Mutating a nanobody against a TlpA family disulfide reductase

The target is a TlpA family protein disulfide reductase from Saprospiraceae.

Target sequence: MSAKSYPWYLIGGIFAFLVIRYFYFQNPLVFGATAPLFCKERTDGRIICLDSAVDHYVLLDFWGSWCGPCRSANQIYALMYDRYQNASFKEAKGIRFISVALEKNRNNALLAIRQDGLHWPDQIIQEEMLDSELAKLYNIKRLPASFLIGPGGRIILSDPDIKELDDYLAHNLLKN

Starting nanobody, numbered sequentially along the chain: EVQLVESGGGLVQAGGSLRLSCVASGITISNSAMAWYRQPPGNERDWVATIWYDLSKYADSVKGRFTVSRDNAKNTLYLQMNSLEPEDTATYYCWDIFNKIWGQGTLVTVSS

Folding the sequences together gives this model.
């Protein structure tokens, strides 16, 4: 093997690895994709469904009590709920907040929900971490992760930062 | 350059009050969510309060004693600290949540 062919084998191998890694971590649930439907039990025992009869935006947030960046984001999500919970939008009658905690121990999520002031009713806990059914359904590879789902069940924003999310909601408020 | 600069820290007796300021330059805080954190000596940074628009939220340890506010015309974030306790001794930092910028910190020492 010549010295020239040796660098090409390494370069090709590194490139292939980076390409495979890039596509493995891509989430196909991007703008315009149909949000996967589900029904799951809330922490209060009632069933919540994401199904086809939605005339609201849905903010679907995946988090964990053990996830420092998630806990920081929760502080602003609690305020966003206060701001938007009774809002009407140009293309939606309102917004629903649905949170999915990915945990090993259910009680850690319950404590964190209280501590962070996550006072909307649609709280779901899954106890298999990233192997949890909803994490697999939404192709969640890392936390935090969130989706804004529009009326009719299509993804509007995939994993937006908080500013991007607020900009969208604020611009789409039904004025006056 | 974008900066957050805290001021107003100092030494105060228990039961006293201080008002911290965080002046922003190179960015407009009215379009962001802003927070106060504190780092007690030898410990990690702890969340204190968050303000976004006219909504605010507080850590349980400071509720009823601390008030976060801002003056958008002065591009300044405030933390009014009343009924101070020795456990409030820390370096206080402002944090711009949307732009992810920390201030330099201001030391508050509460003596018994």
């Amino acid at each position: 093997m010549s010295a020239k062919s040796y660098p090409w084998y390494l370069i090709g191998g590194i490139f292939a690895f980076l390409v495979i890694r890039y596509f493995y971590f891509q989430n196909p649930l991007v703008f315009g994709a149909t949000a996967p439907l589900f029904c799951k039990e809330r922490t209060d025992g009632r069933i919540i469904c994401l199904d086809s009869a939605v005339d609201h935006y849905v903010l679907l947030d995946f988090w964990g009590s053990w996830c420092g960046p998630c806990r920081s984001a929760n502080q602003i999500y609690a305020l966003m709920y206060d701001r938007y919970q009774n809002a009407s939008f140009k293309e939606a009658k309102g917004i629903r907040f649905i949170s999915v905690a990915l945990e090993k121990n259910r009680n850690n999520a319950l404590l964190a929900i209280r501590q962070d002031g996550l006072h909307w009713p649609d709280q779901i806990i899954q106890e298999e971490m990233l192997d949890s059914e909803l994490a697999k359904l939404y192709n969640i590879k890392r936390l935090p992760a969130s989706f804004l789902i529009g009326p009719g069940g299509r993804i509007i924003l995939s994993d937006p930062d908080i500013k991007e999310l607020d900009d969208y909601l604020a611009h789409n408020l039904l004025k006056n | 350059e974008v900066q957050l600069v805290e001021s107003g820290g100092g030494l105060v007796q228990a039961g006293g009050s201080l008002r911290l300021s965080c002046v922003a330059s190179g960015i407009t805080i009215s379009n962001s969510a802003m927070a106060w954190y504190r780092q007690p000596p030898g410990n990690e940074r702890d969340w204190v309060a968050t303000i976004w628009y006219d909504l605010s939220k507080y850590a349980d340890s400071v509720k009823g004693r601390f008030t976060v506010s801002r003056d958008n015309a002065k591009n300044t974030l405030y933390l009014q600290m009343n009924s101070l306790e020795p456990e409030d001794t820390a370096t206080y930092y402002c944090w711009d949540i949307f732009n992810k910028i920390w201030g330099q910190g201001t030391l508050v020492t509460v003596s018994s």

All structures here are predicted, and every binding outcome is computed from them rather than measured.

The first mutant carries L55D in CDR2, where the leucine rests against target L79 and R83. What L55D does, basically, is sharply reduce predicted binding relative to the template, meaning the best design so far (here the starting nanobody). D55 forms a salt bridge with R83 but leaves L79, as does binder T50, and binder K57 loses its hydrogen bonds to the target. An ion pair seems a poor exchange for this nonpolar packing.

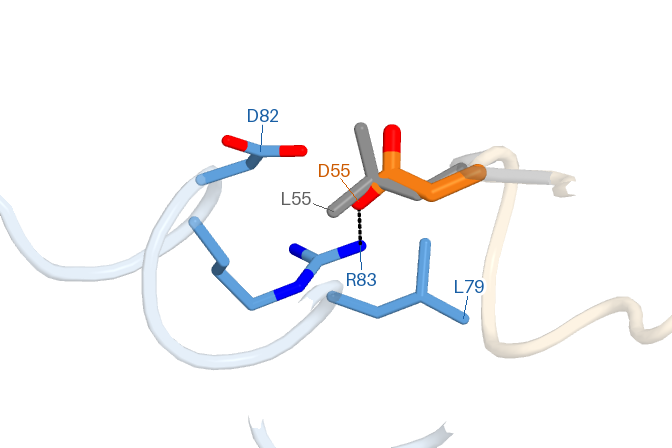
L55D, with the old side chain in gray, the new one in orange, and target L79, D82 and R83 in blue. Throughout, dashed lines are the polar contacts of just the one model drawn; the discussion ignores those that don't recur across predictions.

F98L alters a CDR3 phenylalanine that lies against target I162 and K163. Computed against the template, the outcome is negative for binding. Leucine reaches the same residues, so the contacts alone do not explain the loss, although the broader ring may cover them better.

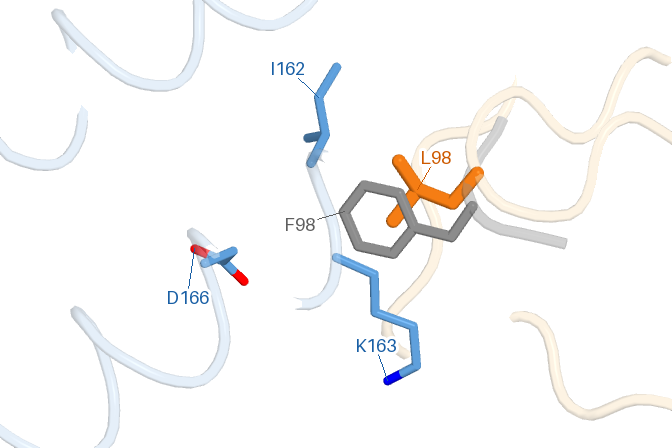
F98L beside target I162, K163 and D166.

T50K replaces a CDR2 threonine in contact with target L79. By the model's reckoning, this mutant is a much weaker binder than the template. K50 hydrogen-bonds to target Q75, but the nanobody shifts. Its W47 and K57 lose their hold on Q75, while K57 finds target D82 and binder F98 meets target I76. A long, charged side chain probably cannot fit here without displacing its neighbors.

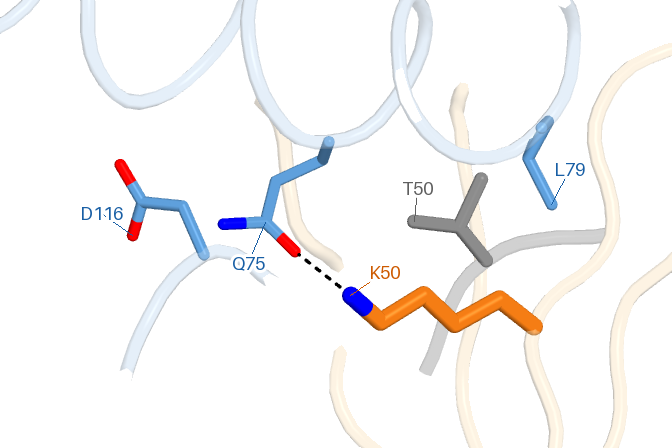
T50K beside target Q75, L79 and D116.

N99Y changes a CDR3 asparagine that has no consistent contact with the target. The mutant is expected to bind more avidly than the template, and it becomes the new template. Y99 only grazes target K163. The ring may offer that lysine some extra surface, but so light a contact does not fully explain the gain.

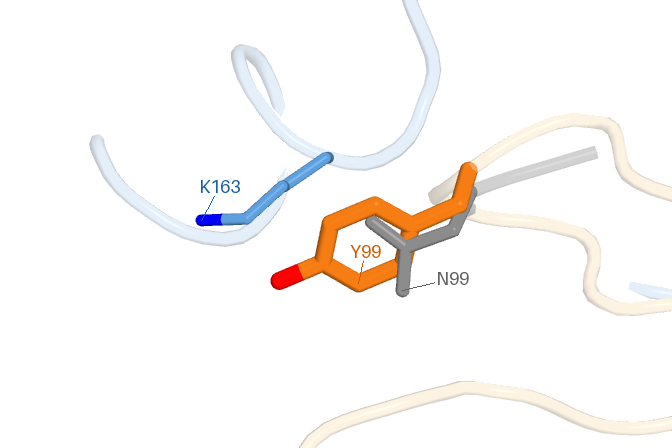
N99Y beside target K163.

K57T replaces a CDR2 lysine that lies along target A78 and L79 and hydrogen-bonds to Q75 and the backbone of D116. The modeled complex suggests that the mutation loosens binding. T57 keeps only the L79 contact, presumably because a short, branched side chain cannot reach the other partners.

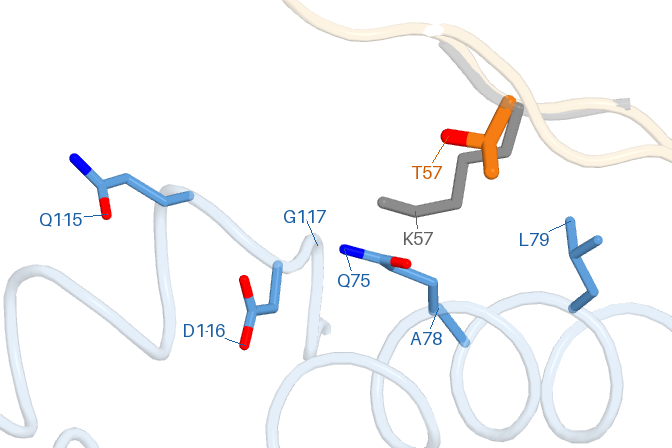
K57T beside target Q75, A78, L79 and D116.

W52R exchanges a CDR2 tryptophan that spans target I76, L79, M80, R83 and D166. Its predicted effect is to reduce binding greatly. R52 makes a salt bridge with D166 but abandons the rest. Binder T50 and L55 also lose target L79, and binder K57 loses its hydrogen bond to Q75. The largely hydrophobic patch appears to suit a charged group badly, even with an acid at its edge.

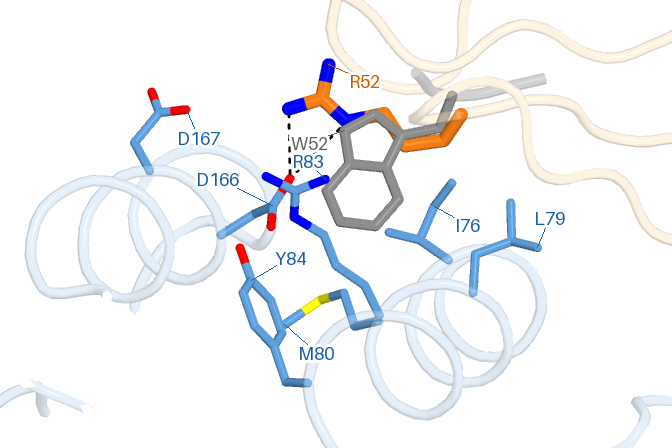
W52R beside target I76, L79, M80, R83 and D166.

F98S removes the ring that, in the current template, meets target I162, K163 and D166. The computed outcome is strongly negative for binding. S98 makes no lasting contact, and CDR2 packing rearranges around target I76 and L79. Serine is probably too small and polar to cover the surface that phenylalanine occupies.

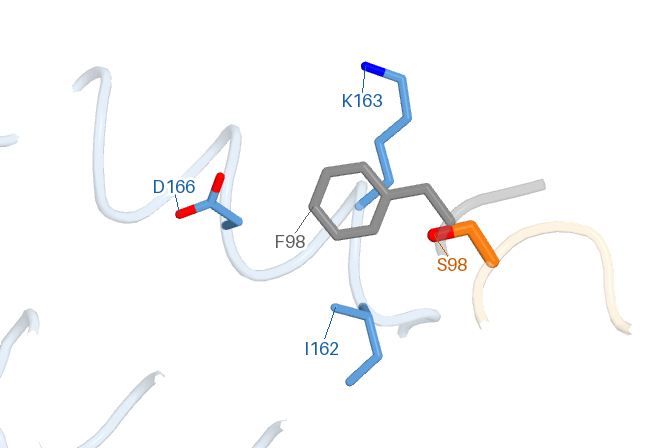
F98S beside target I162, K163 and D166.

I97G deletes a CDR3 side chain that touches target I76 and I162. By the model's reckoning, the mutant is a stronger binder, so the template now carries both I97G and N99Y. G97 merely brushes I76, and binder W52 loses that residue, but binder W95 now settles against target S72 and I76. Removing bulk, or freeing the backbone, may let W95 approach the helix. A residue that makes contacts can still stand in the way of better ones.

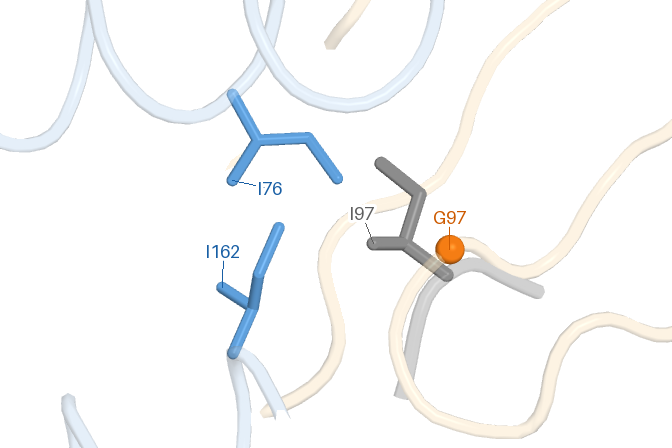
I97G beside target I76 and I162.

F98H puts histidine in place of the phenylalanine, which now contacts target I162 and K163. This mutant is expected to bind less avidly than the template. H98 retains K163 but loses I162, suggesting that a smaller, more polar ring is a poorer partner for isoleucine.

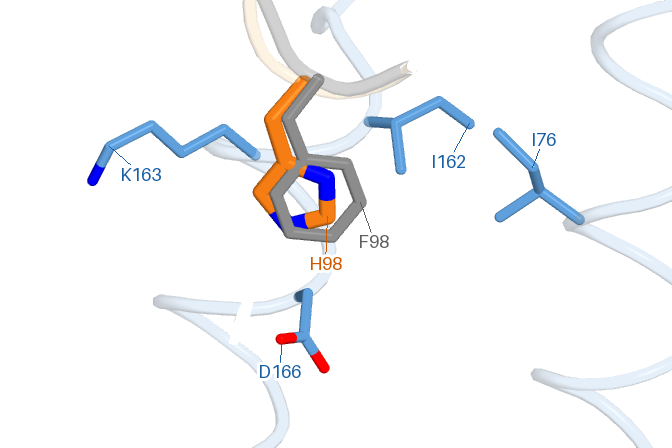
F98H beside target I76, I162, K163 and D166.

W52G removes the side chain covering target L79, M80, R83 and D166. Modeling suggests that this loosens binding severely. The mutant cannot be placed reliably on the target, so its contacts are unknown. Glycine likely leaves the hydrophobic patch bare and may also make CDR2 too flexible.

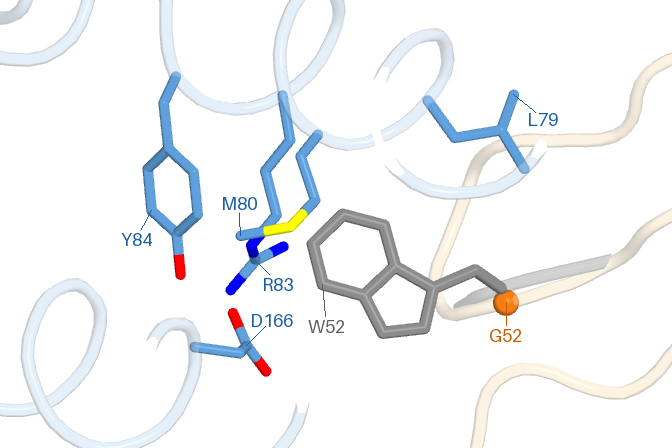
W52G, laid onto the template's pose, beside target L79, M80, R83 and D166.

Y99S replaces the tyrosine that skims target K163. In the prediction, the mutation leaves binding about as it was, and the template keeps Y99. S99 has no persistent target contact. The ring thus seems dispensable in this template, and the earlier gain may owe as much to losing asparagine as to adding tyrosine.

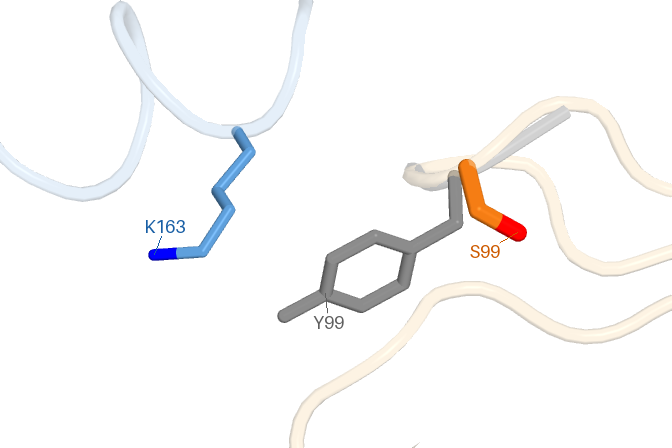
Y99S beside target K163.

G97S adds a small side chain where glycine lightly touches target I76. Computed against the template, the outcome is negative for binding. S97 touches I76 just as lightly and binder F98 gains target D166, but binder W95 leaves S72 and I76, and binder Y53 loses its hydrogen bond to D166. This supports the inference that W95 needs the room or backbone freedom that glycine provides.

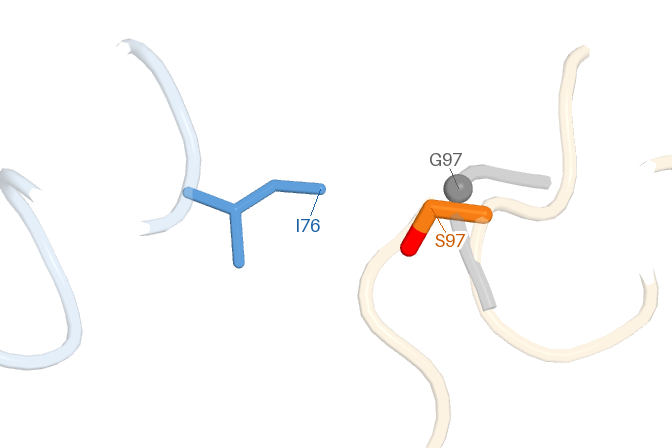
G97S beside target I76.

F98D substitutes aspartate for the ring lying on target I162 and K163. The model rates this mutant a weaker binder than the template. D98 stays against K163, without a salt bridge, and loses I162. A nearby opposite charge apparently does not make up for lost hydrophobic contact.

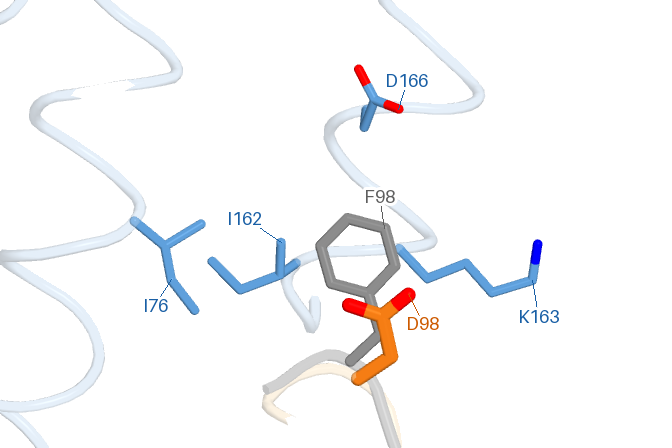
F98D beside target I76, I162, K163 and D166.

K57N replaces the lysine that runs along target Q75, A78 and L79 and hydrogen-bonds to Q75 and the D116 backbone. The mutant is predicted to bind about as well as the template, which keeps K57. N57 makes only glancing contact with target A78, L79, D116 and G117, and binder Y53 loses its hydrogen bond to D166. However, binder D60 gains a salt bridge with target R114. That compensation, absent with threonine in an earlier template, may explain why the two substitutions differ.

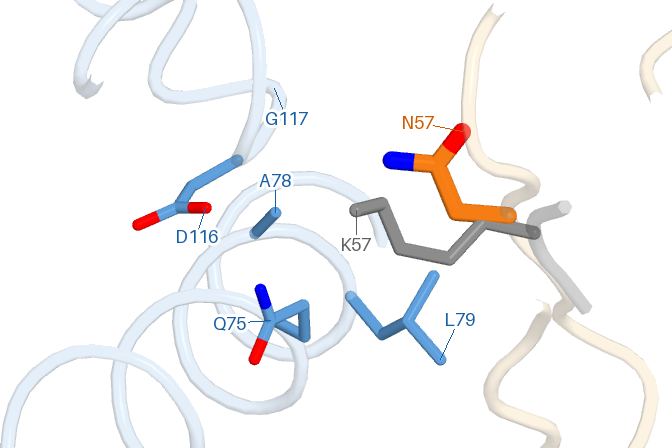
K57N beside target Q75, A78, L79, D116 and G117.

W52L puts leucine where tryptophan contacts target L79, M80, R83 and D166. The modeled complex suggests that the mutation tightens binding, and it is carried forward. L52 keeps L79 and M80, while binder T50 gains contact with target Q75, and binder Y53 and F98 close in on D166. Unlike arginine or glycine, leucine preserves the hydrophobic contact, and being smaller than tryptophan it may let its neighbors sit closer.

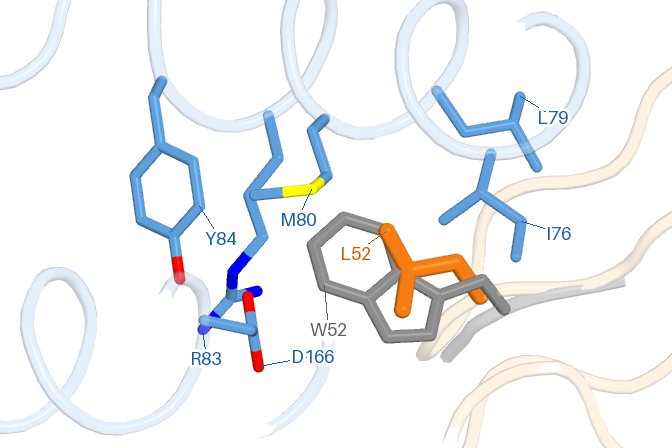
W52L beside target I76, L79, M80, R83 and D166.

The best design overall combines W52L, I97G and N99Y. It is predicted to bind far better than the starting nanobody, and its interface is modeled with confidence.

Final sequence: EVQLVESGGGLVQAGGSLRLSCVASGITISNSAMAWYRQPPGNERDWVATILYDLSKYADSVKGRFTVSRDNAKNTLYLQMNSLEPEDTATYYCWDGFYKIWGQGTLVTVSS

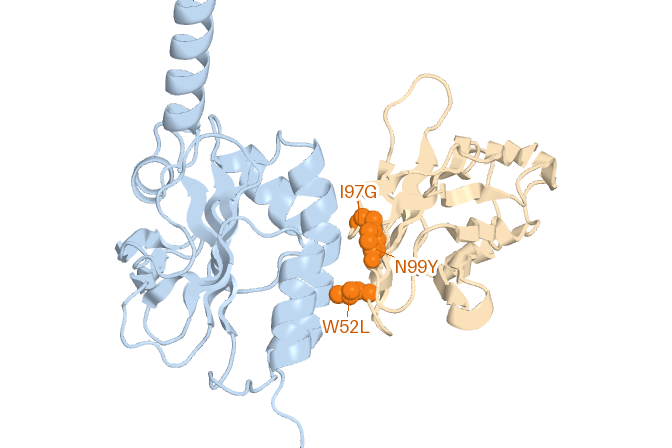
The final complex, with the target in pale blue, the binder in pale orange, and the mutated side chains as orange spheres.

The predictions favor a binder that covers the target's helical surface around I76, L79 and M80 with closely fitting, mostly nonpolar side chains. In CDR2, that means a compact T50 and leucines at 52 and 55, flanked by Y53 hydrogen-bonding to target D166 and K57 reaching target Q75 and D116. Asparagine is tolerated at 57, whereas threonine is disfavored. Binder A33, Y37 and W47 also contact target I76, S72 and Q75 respectively, though no mutant tests them.

In CDR3, the predictions favor glycine at 97, which appears to let W95 reach target S72 and I76, and phenylalanine at 98 against target I162 and K163. Position 99 accepts tyrosine or serine. The changes to avoid are smaller or more polar residues at 98, loss of the side chain at 52, and charges like those tried at 50, 52 and 55, where a new salt bridge or hydrogen bond comes with much weaker predicted binding.